Researcher: The target is the Toprim domain of recombination protein RecR from Desulfosudis oleivorans. The site spans loops and helices and carries several acidic side chains.

Target sequence: SLLCVVEGPTEVMAIEKTAAFKGVYHVLHGVLSPMDGIGPDDIRIRELVDRVKKGIVKEIVLATDTRVEGEATAAYLVEVLKPFPVTVTRIASGMP

Starting nanobody: EVQLVESGGGLVKPGGSLRLSCAASGFTVSDSTMAWFRQAPGKEREFVSKINDGGITYYADSVKGRFTISRDNAKNSLYLQMNSLRAEDTAVYYCARLLRGDYGPTHIWGQGTLVTVSS

Predicted starting complex, target first:
Amino acid sequence: SLLCVVEGPTEVMAIEKTAAFKGVYHVLHGVLSPMDGIGPDDIRIRELVDRVKKGIVKEIVLATDTRVEGEATAAYLVEVLKPFPVTVTRIASGMP
Amino acid sequence: EVQLVESGGGLVKPGGSLRLSCAASGFTVSDSTMAWFRQAPGKEREFVSKINDGGITYYADSVKGRFTISRDNAKNSLYLQMNSLRAEDTAVYYCARLLRGDYGPTHIWGQGTLVTVSS
């Protein structure tokens, strides 16, 4: 029901160390980066959307980094998740 | 061993055309996302074009309509056809293989081939 979206597996470890988060994770394995040629098809966005389509997820926390690419990725995800009945919240990664 | 070897660079006048080639070994080009990047003097390396394993092509805005990426599966090679060349296209052009990885997409780079567009 609660899904935290992170950039990579090290972010899962960092959030787990706080012992405050009680949901599950979706790991994108990257961020959008036009200069590096990294678009939505090059990271696990389709897999996230497919997961949300199943209707089990009710809340999504976007915990990508606050750098330009992390913010751009979060903004993109807000747009692609709009059609679904989920609550989307943006936070800085690694902190409750 | 994975290798990418670019060729076809050279000197060309504005408005001219040039075709770059990238011979790949150690993997199958058609199973990979393949890309071209370029680095002009004093600038950061920038994305030019890519073709994914499904054959879908992407272009930077600065090259759309002038450059065409393609591949030849029989020769295990990637190409960049560059038309209507401009002085600002002067750069070292790199062939790259883009891999999805646990820590994000990574690039495997060739050595580069120099393209100079000058009167």

Modeller: All structures and outcomes here are predictions, with no measured affinities behind them. Numbering runs sequentially along each chain, without an antibody scheme. Each step mutates the working design, meaning the best binder so far, and is compared with it.

Researcher: In the binder, CDR2's Y58 hydrogen-bonds to target D41, and CDR3's P105 rests against target I38, D42 and I43. True or false: Y58→R + P105→G changes binding very little.

Modeller: False; predicted binding deteriorates. No reliable pose emerges. Glycine may make the loop too flexible, but either mutation could be responsible.

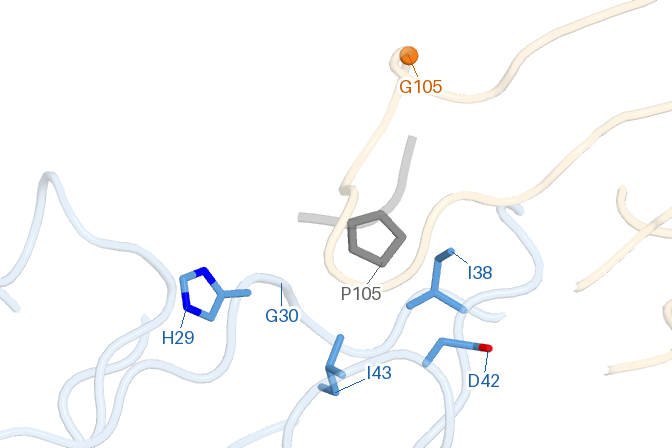
P105→G overlaid on the earlier pose near target I38, D42 and I43, with old side chain gray, new orange and target blue. Only one of the repeated predictions is pictured each time, with dashes for its possible hydrogen bonds; the text follows the consensus of the predictions, so the two can differ.

Researcher: CDR3's R100 forms a salt bridge with target E47 and hydrogen-bonds to target I43's backbone; nearby G104 grazes target H29 and G30. Say what R100→Y + G104→A does to the interaction.

Modeller: It is predicted to loosen, and the new contacts are uncertain. Tyrosine cannot keep the salt bridge, though alanine may also contribute.

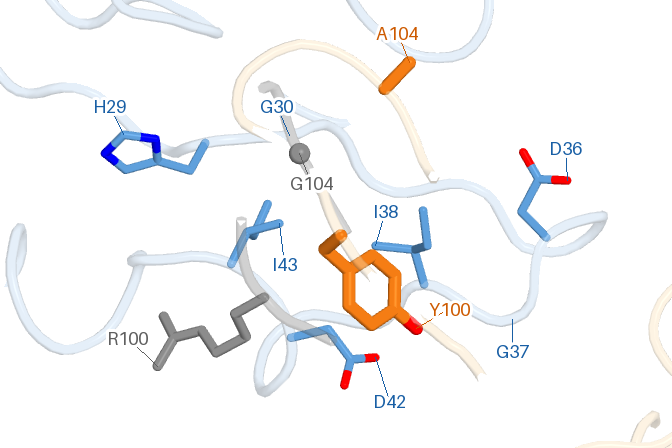
R100→Y + G104→A near target H29, G30 and I43.

Researcher: CDR3's H107 lies against target D36 and hydrogen-bonds to its backbone. Can you tell me whether R100→N + H107→N, which also replaces target E47's partner, damages the interface?

Modeller: Yes, predicted binding suffers. The binder cannot be placed confidently. Asparagine may be too short at either position.

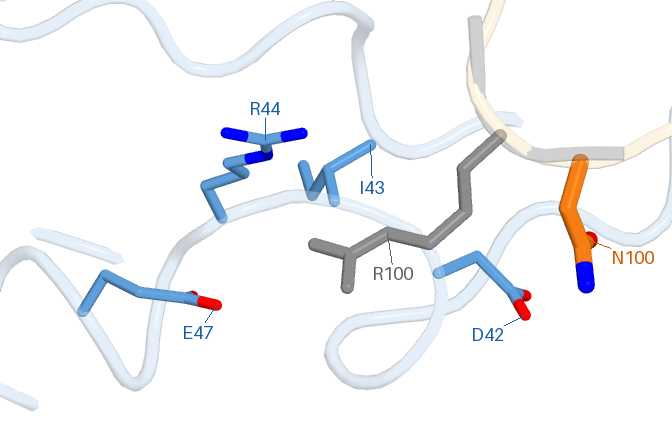
R100→N near target I43, R44 and E47.

Researcher: Besides pairing with target E47, binder R100 sits near the target's positive R44 and R46. What happens to binding with R100→D?

Modeller: It is expected to deteriorate, with no dependable pose. Aspartate might have suited those arginines, so pairing with E47 seems to matter more than relieving repulsion.

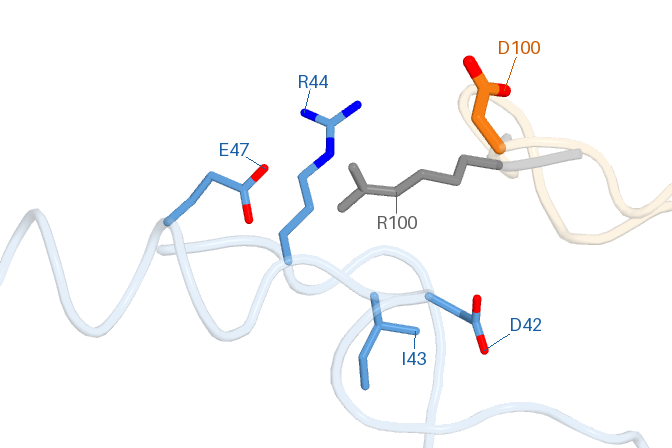
R100→D overlaid on the earlier pose near target R44 and E47.

Researcher: Could Y58→N + P105→S, replacing the side chains that meet target D41, I38, D42 and I43, cost the binder some grip?

Modeller: Yes, the modelled grip loosens. The contacts are unresolved; losing the aromatic ring, proline's rigidity or both could explain it.

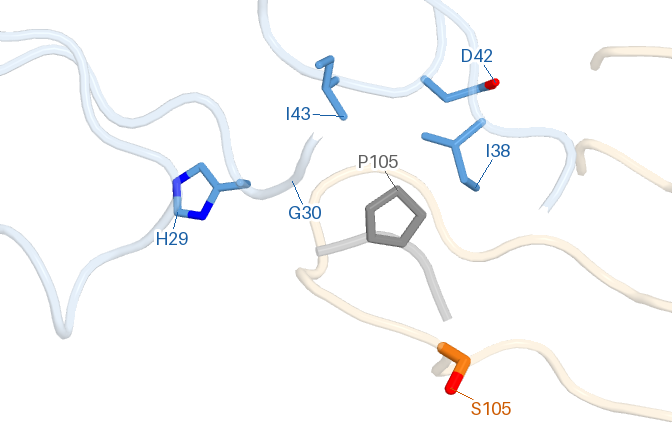
P105→S overlaid on the earlier pose near target I38, D42 and I43.

Researcher: CDR3's G101 and G104 both brush target H29, and the latter also target G30. Is G101→S + G104→H likely to hurt the interaction?

Modeller: Yes, it is predicted to hurt. No convincing complex results, perhaps because the loop needs glycine's small size or backbone freedom.

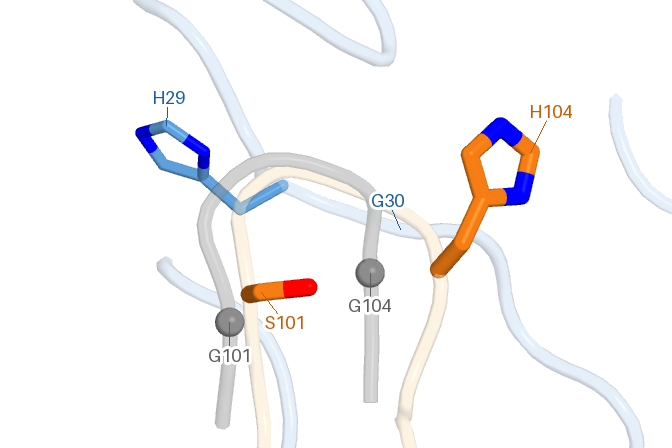
G101→S + G104→H overlaid on the earlier pose near target H29 and G30.

Researcher: True or false: G101→Y alone, at that glancing contact with target H29, changes binding very little.

Modeller: False; computed binding deteriorates. The ring's placement is uncertain. Such a faint original contact explains little, so loop shape may be involved.

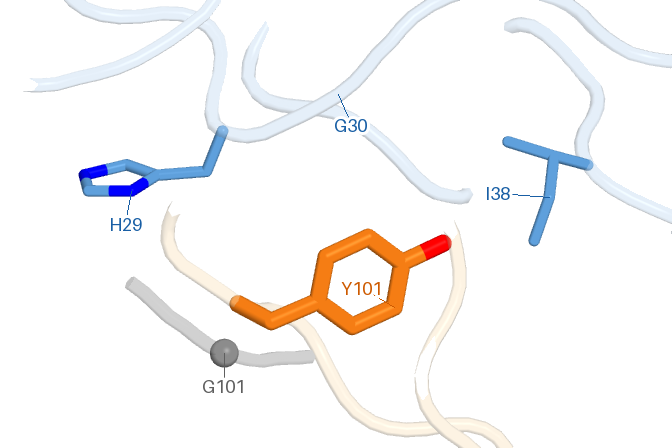
G101→Y near target H29, G30 and I38.

Researcher: Binder G104 only skims target H29 and G30. Say what G104→V does to the interaction.

Modeller: It loosens the predicted interaction and leaves the pose unclear. Branched valine may restrict a bend that glycine allows.

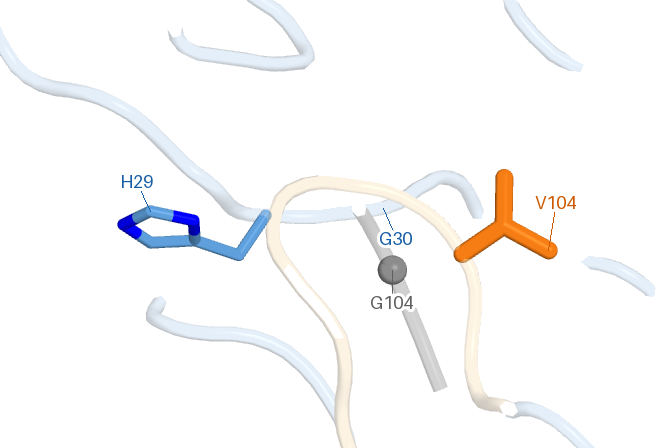
G104→V overlaid on the earlier pose near target H29 and G30.

Researcher: CDR2's K50 forms a salt bridge with target D42 and hydrogen-bonds to target G37's backbone. Does K50→I damage the interface?

Modeller: Yes, binding is expected to suffer. There is no trustworthy pose, but isoleucine can make neither polar contact, which is the likely cause.

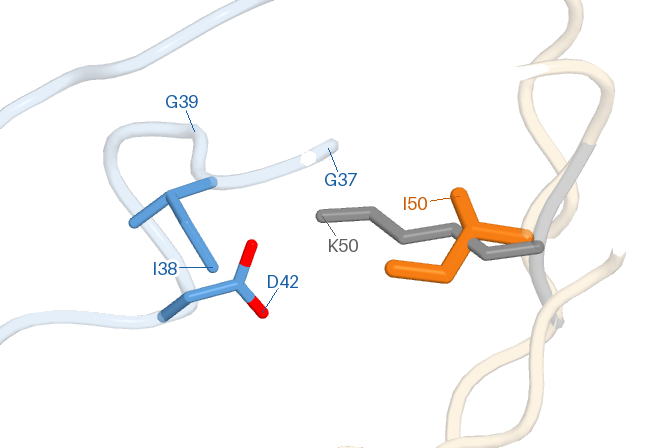
K50→I overlaid on the earlier pose near target G37 and D42.

Researcher: What happens when the binder carries R100→F, replacing its link to target I43 and E47?

Modeller: Predicted binding deteriorates, without a settled arrangement. Bulk apparently cannot substitute for arginine's charge and hydrogen bonding.

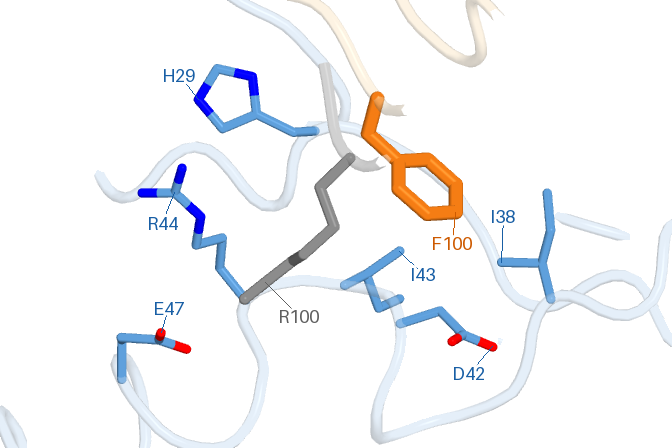
R100→F near target I43, R44 and E47.

Researcher: Could G104→E, where the binder lightly touches target H29 and G30, cost some grip?

Modeller: Yes, the computed grip loosens. Glutamate's contacts cannot be assigned. Since charged and hydrophobic replacements both lose, size or backbone freedom probably matters more than polarity.

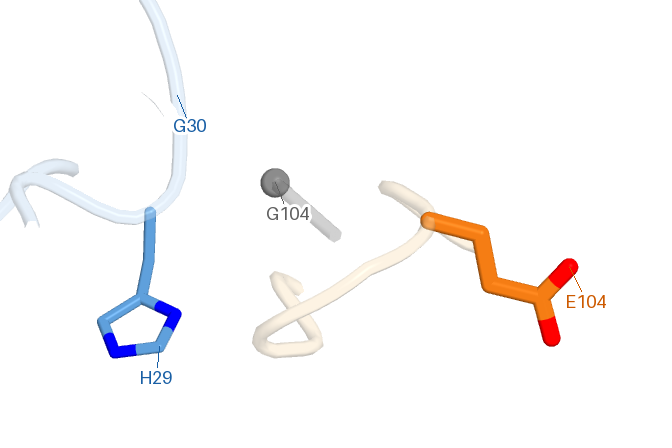
G104→E overlaid on the earlier pose near target H29 and G30.

Researcher: K50→N keeps a polar residue where lysine bonds to target G37 and D42. Is it likely to hurt the interaction?

Modeller: Yes, the prediction is that it hurts, and no clear pose appears. Like isoleucine, asparagine is shorter and neutral, suggesting a need for lysine's reach and charge.

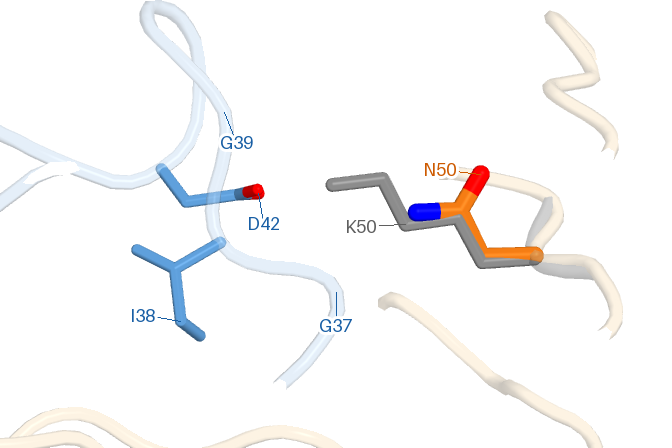
K50→N overlaid on the earlier pose near target G37 and D42.

Researcher: CDR3's D102 hydrogen-bonds through its backbone to target H29. True or false: D102→Y changes binding very little.

Modeller: False; predicted binding improves. Tyrosine keeps the backbone bond and adds packing against target P9 and H29. Its broad aromatic face probably suits those rings better than a small, charged aspartate does. The mutation enters the working design.

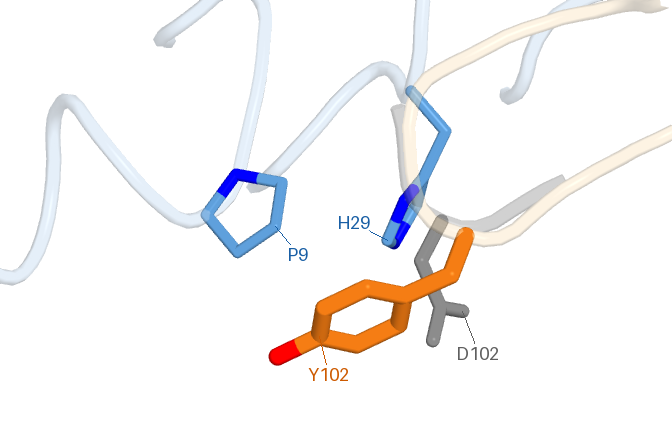
D102→Y near target P9 and H29.

Researcher: CDR1's T33 just reaches target D42, while CDR3's L98 presses against it. Say what T33→A + L98→I does to the interaction.

Modeller: It tightens the modelled interaction, and both mutations carry forward. Binder A33 still only grazes target D42, while I98 meets both that residue and target G37. Isoleucine's branching may fit better beside the small glycine, but neither mutation can be credited alone.

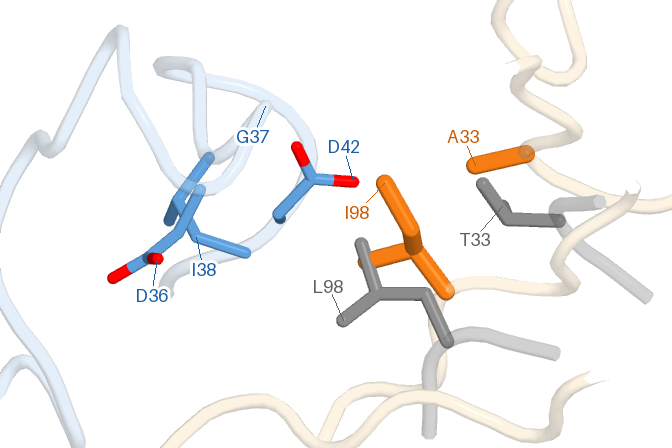
T33→A + L98→I near target G37, I38 and D42.

Researcher: Binder R100 now hydrogen-bonds to the backbones of target D41 and I43, leans on D42 and pairs with E47. Can you tell me whether R100→T damages the interface?

Modeller: Yes, predicted binding suffers greatly. No reliable pose remains. Short, neutral threonine presumably cannot sustain that network, consistent with the other replacements here.

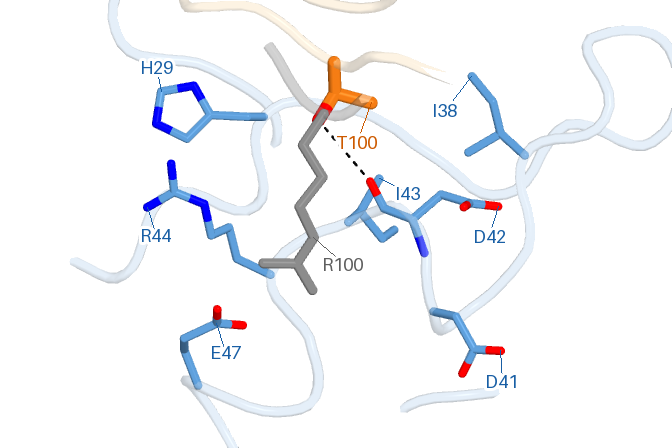
R100→T near target D41, D42, I43 and E47.

Researcher: Binder K50 bonds to target G37 and D42, and binder P105 nestles against target I38, D42 and I43. What happens with K50→H + P105→H?

Modeller: Computed binding deteriorates sharply, and the binder's placement becomes uncertain. Mostly neutral histidine is probably a poor substitute for lysine and may crowd proline's spot, though the effects cannot be separated.

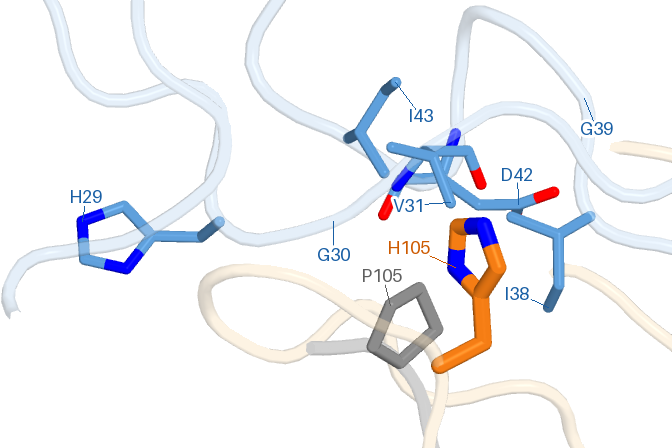
P105→H overlaid on the earlier pose near target I38, D42 and I43.

Researcher: Binder Y102 lies against target P9 and H29, while binder G104 skims target H29 and G30. Could Y102→S + G104→S cost some grip?

Modeller: Yes, the predicted grip loosens. Binder S102 keeps the backbone bond to target H29 but loses the packing, and S104 remains a marginal contact. The missing ring is a plausible cause, though replacing glycine may also hurt.

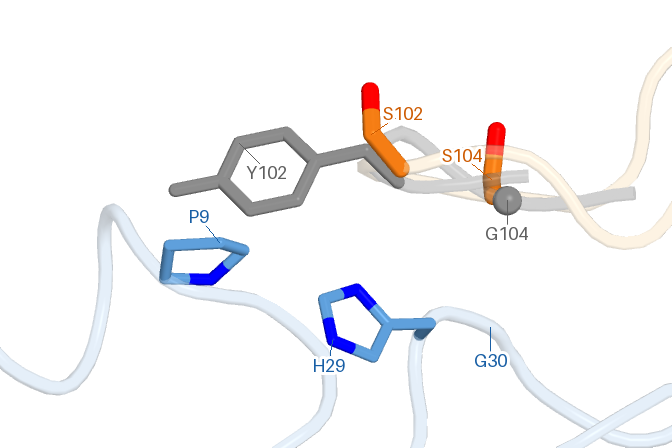
Y102→S + G104→S near target P9, H29 and G30.

Researcher: Binder I98 contacts target G37 and D42, and binder H107 both rests on and hydrogen-bonds to target D36. Is I98→F + H107→K likely to hurt the interaction?

Modeller: Yes, it is expected to hurt badly. Binder F98 adds contact with target I38, but K107 keeps only the bond to target D36's backbone, and R100 stops packing against target D42. The larger ring may displace its neighbours, or histidine's packing may be missed. An added contact need not improve the whole interface.

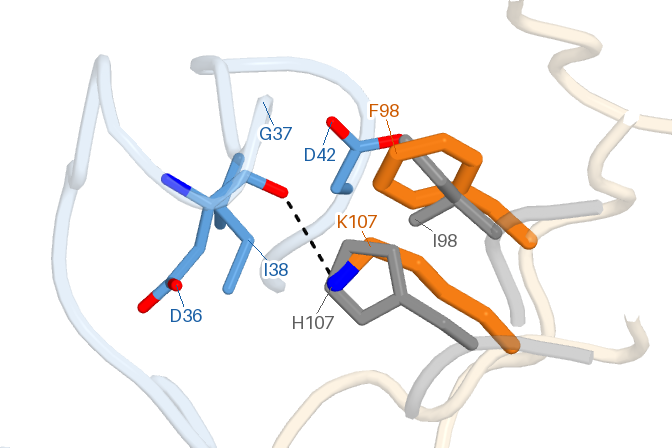
I98→F + H107→K near target D36, G37, I38 and D42.

Researcher: Which design is best overall?

Modeller: The one carrying T33→A + L98→I + D102→Y. It is predicted to bind far better than the start, with moderate confidence in its interface.

Its sequence: EVQLVESGGGLVKPGGSLRLSCAASGFTVSDSAMAWFRQAPGKEREFVSKINDGGITYYADSVKGRFTISRDNAKNSLYLQMNSLRAEDTAVYYCARILRGYYGPTHIWGQGTLVTVSS

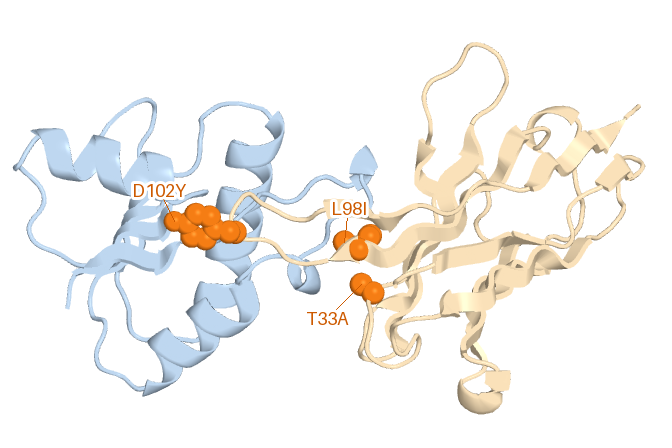
The whole complex, target pale blue and binder pale orange, with side chains that differ from the start as orange spheres.

Researcher: What does this target want from a binder?

Modeller: The predictions favor long, positive side chains facing its acidic residues: binder K50 for target D42 and binder R100 for target E47, each also bonding to the target's backbone. They favor an aromatic ring at binder position 102 against target P9 and H29, and compact packing from binder I98 and P105 around target D42. Binder H107 and framework F37 meet target D36, framework F47 covers target G37, and binder N52 hydrogen-bonds to target D41.

They disfavor giving up the charge at binder positions 50 or 100, or enlarging the glycines at 101 and 104, however faint their contacts. Replacing binder Y58, P105 or H107, or putting a bulky ring at 98, also looks unfavorable, although that evidence comes only from paired mutations.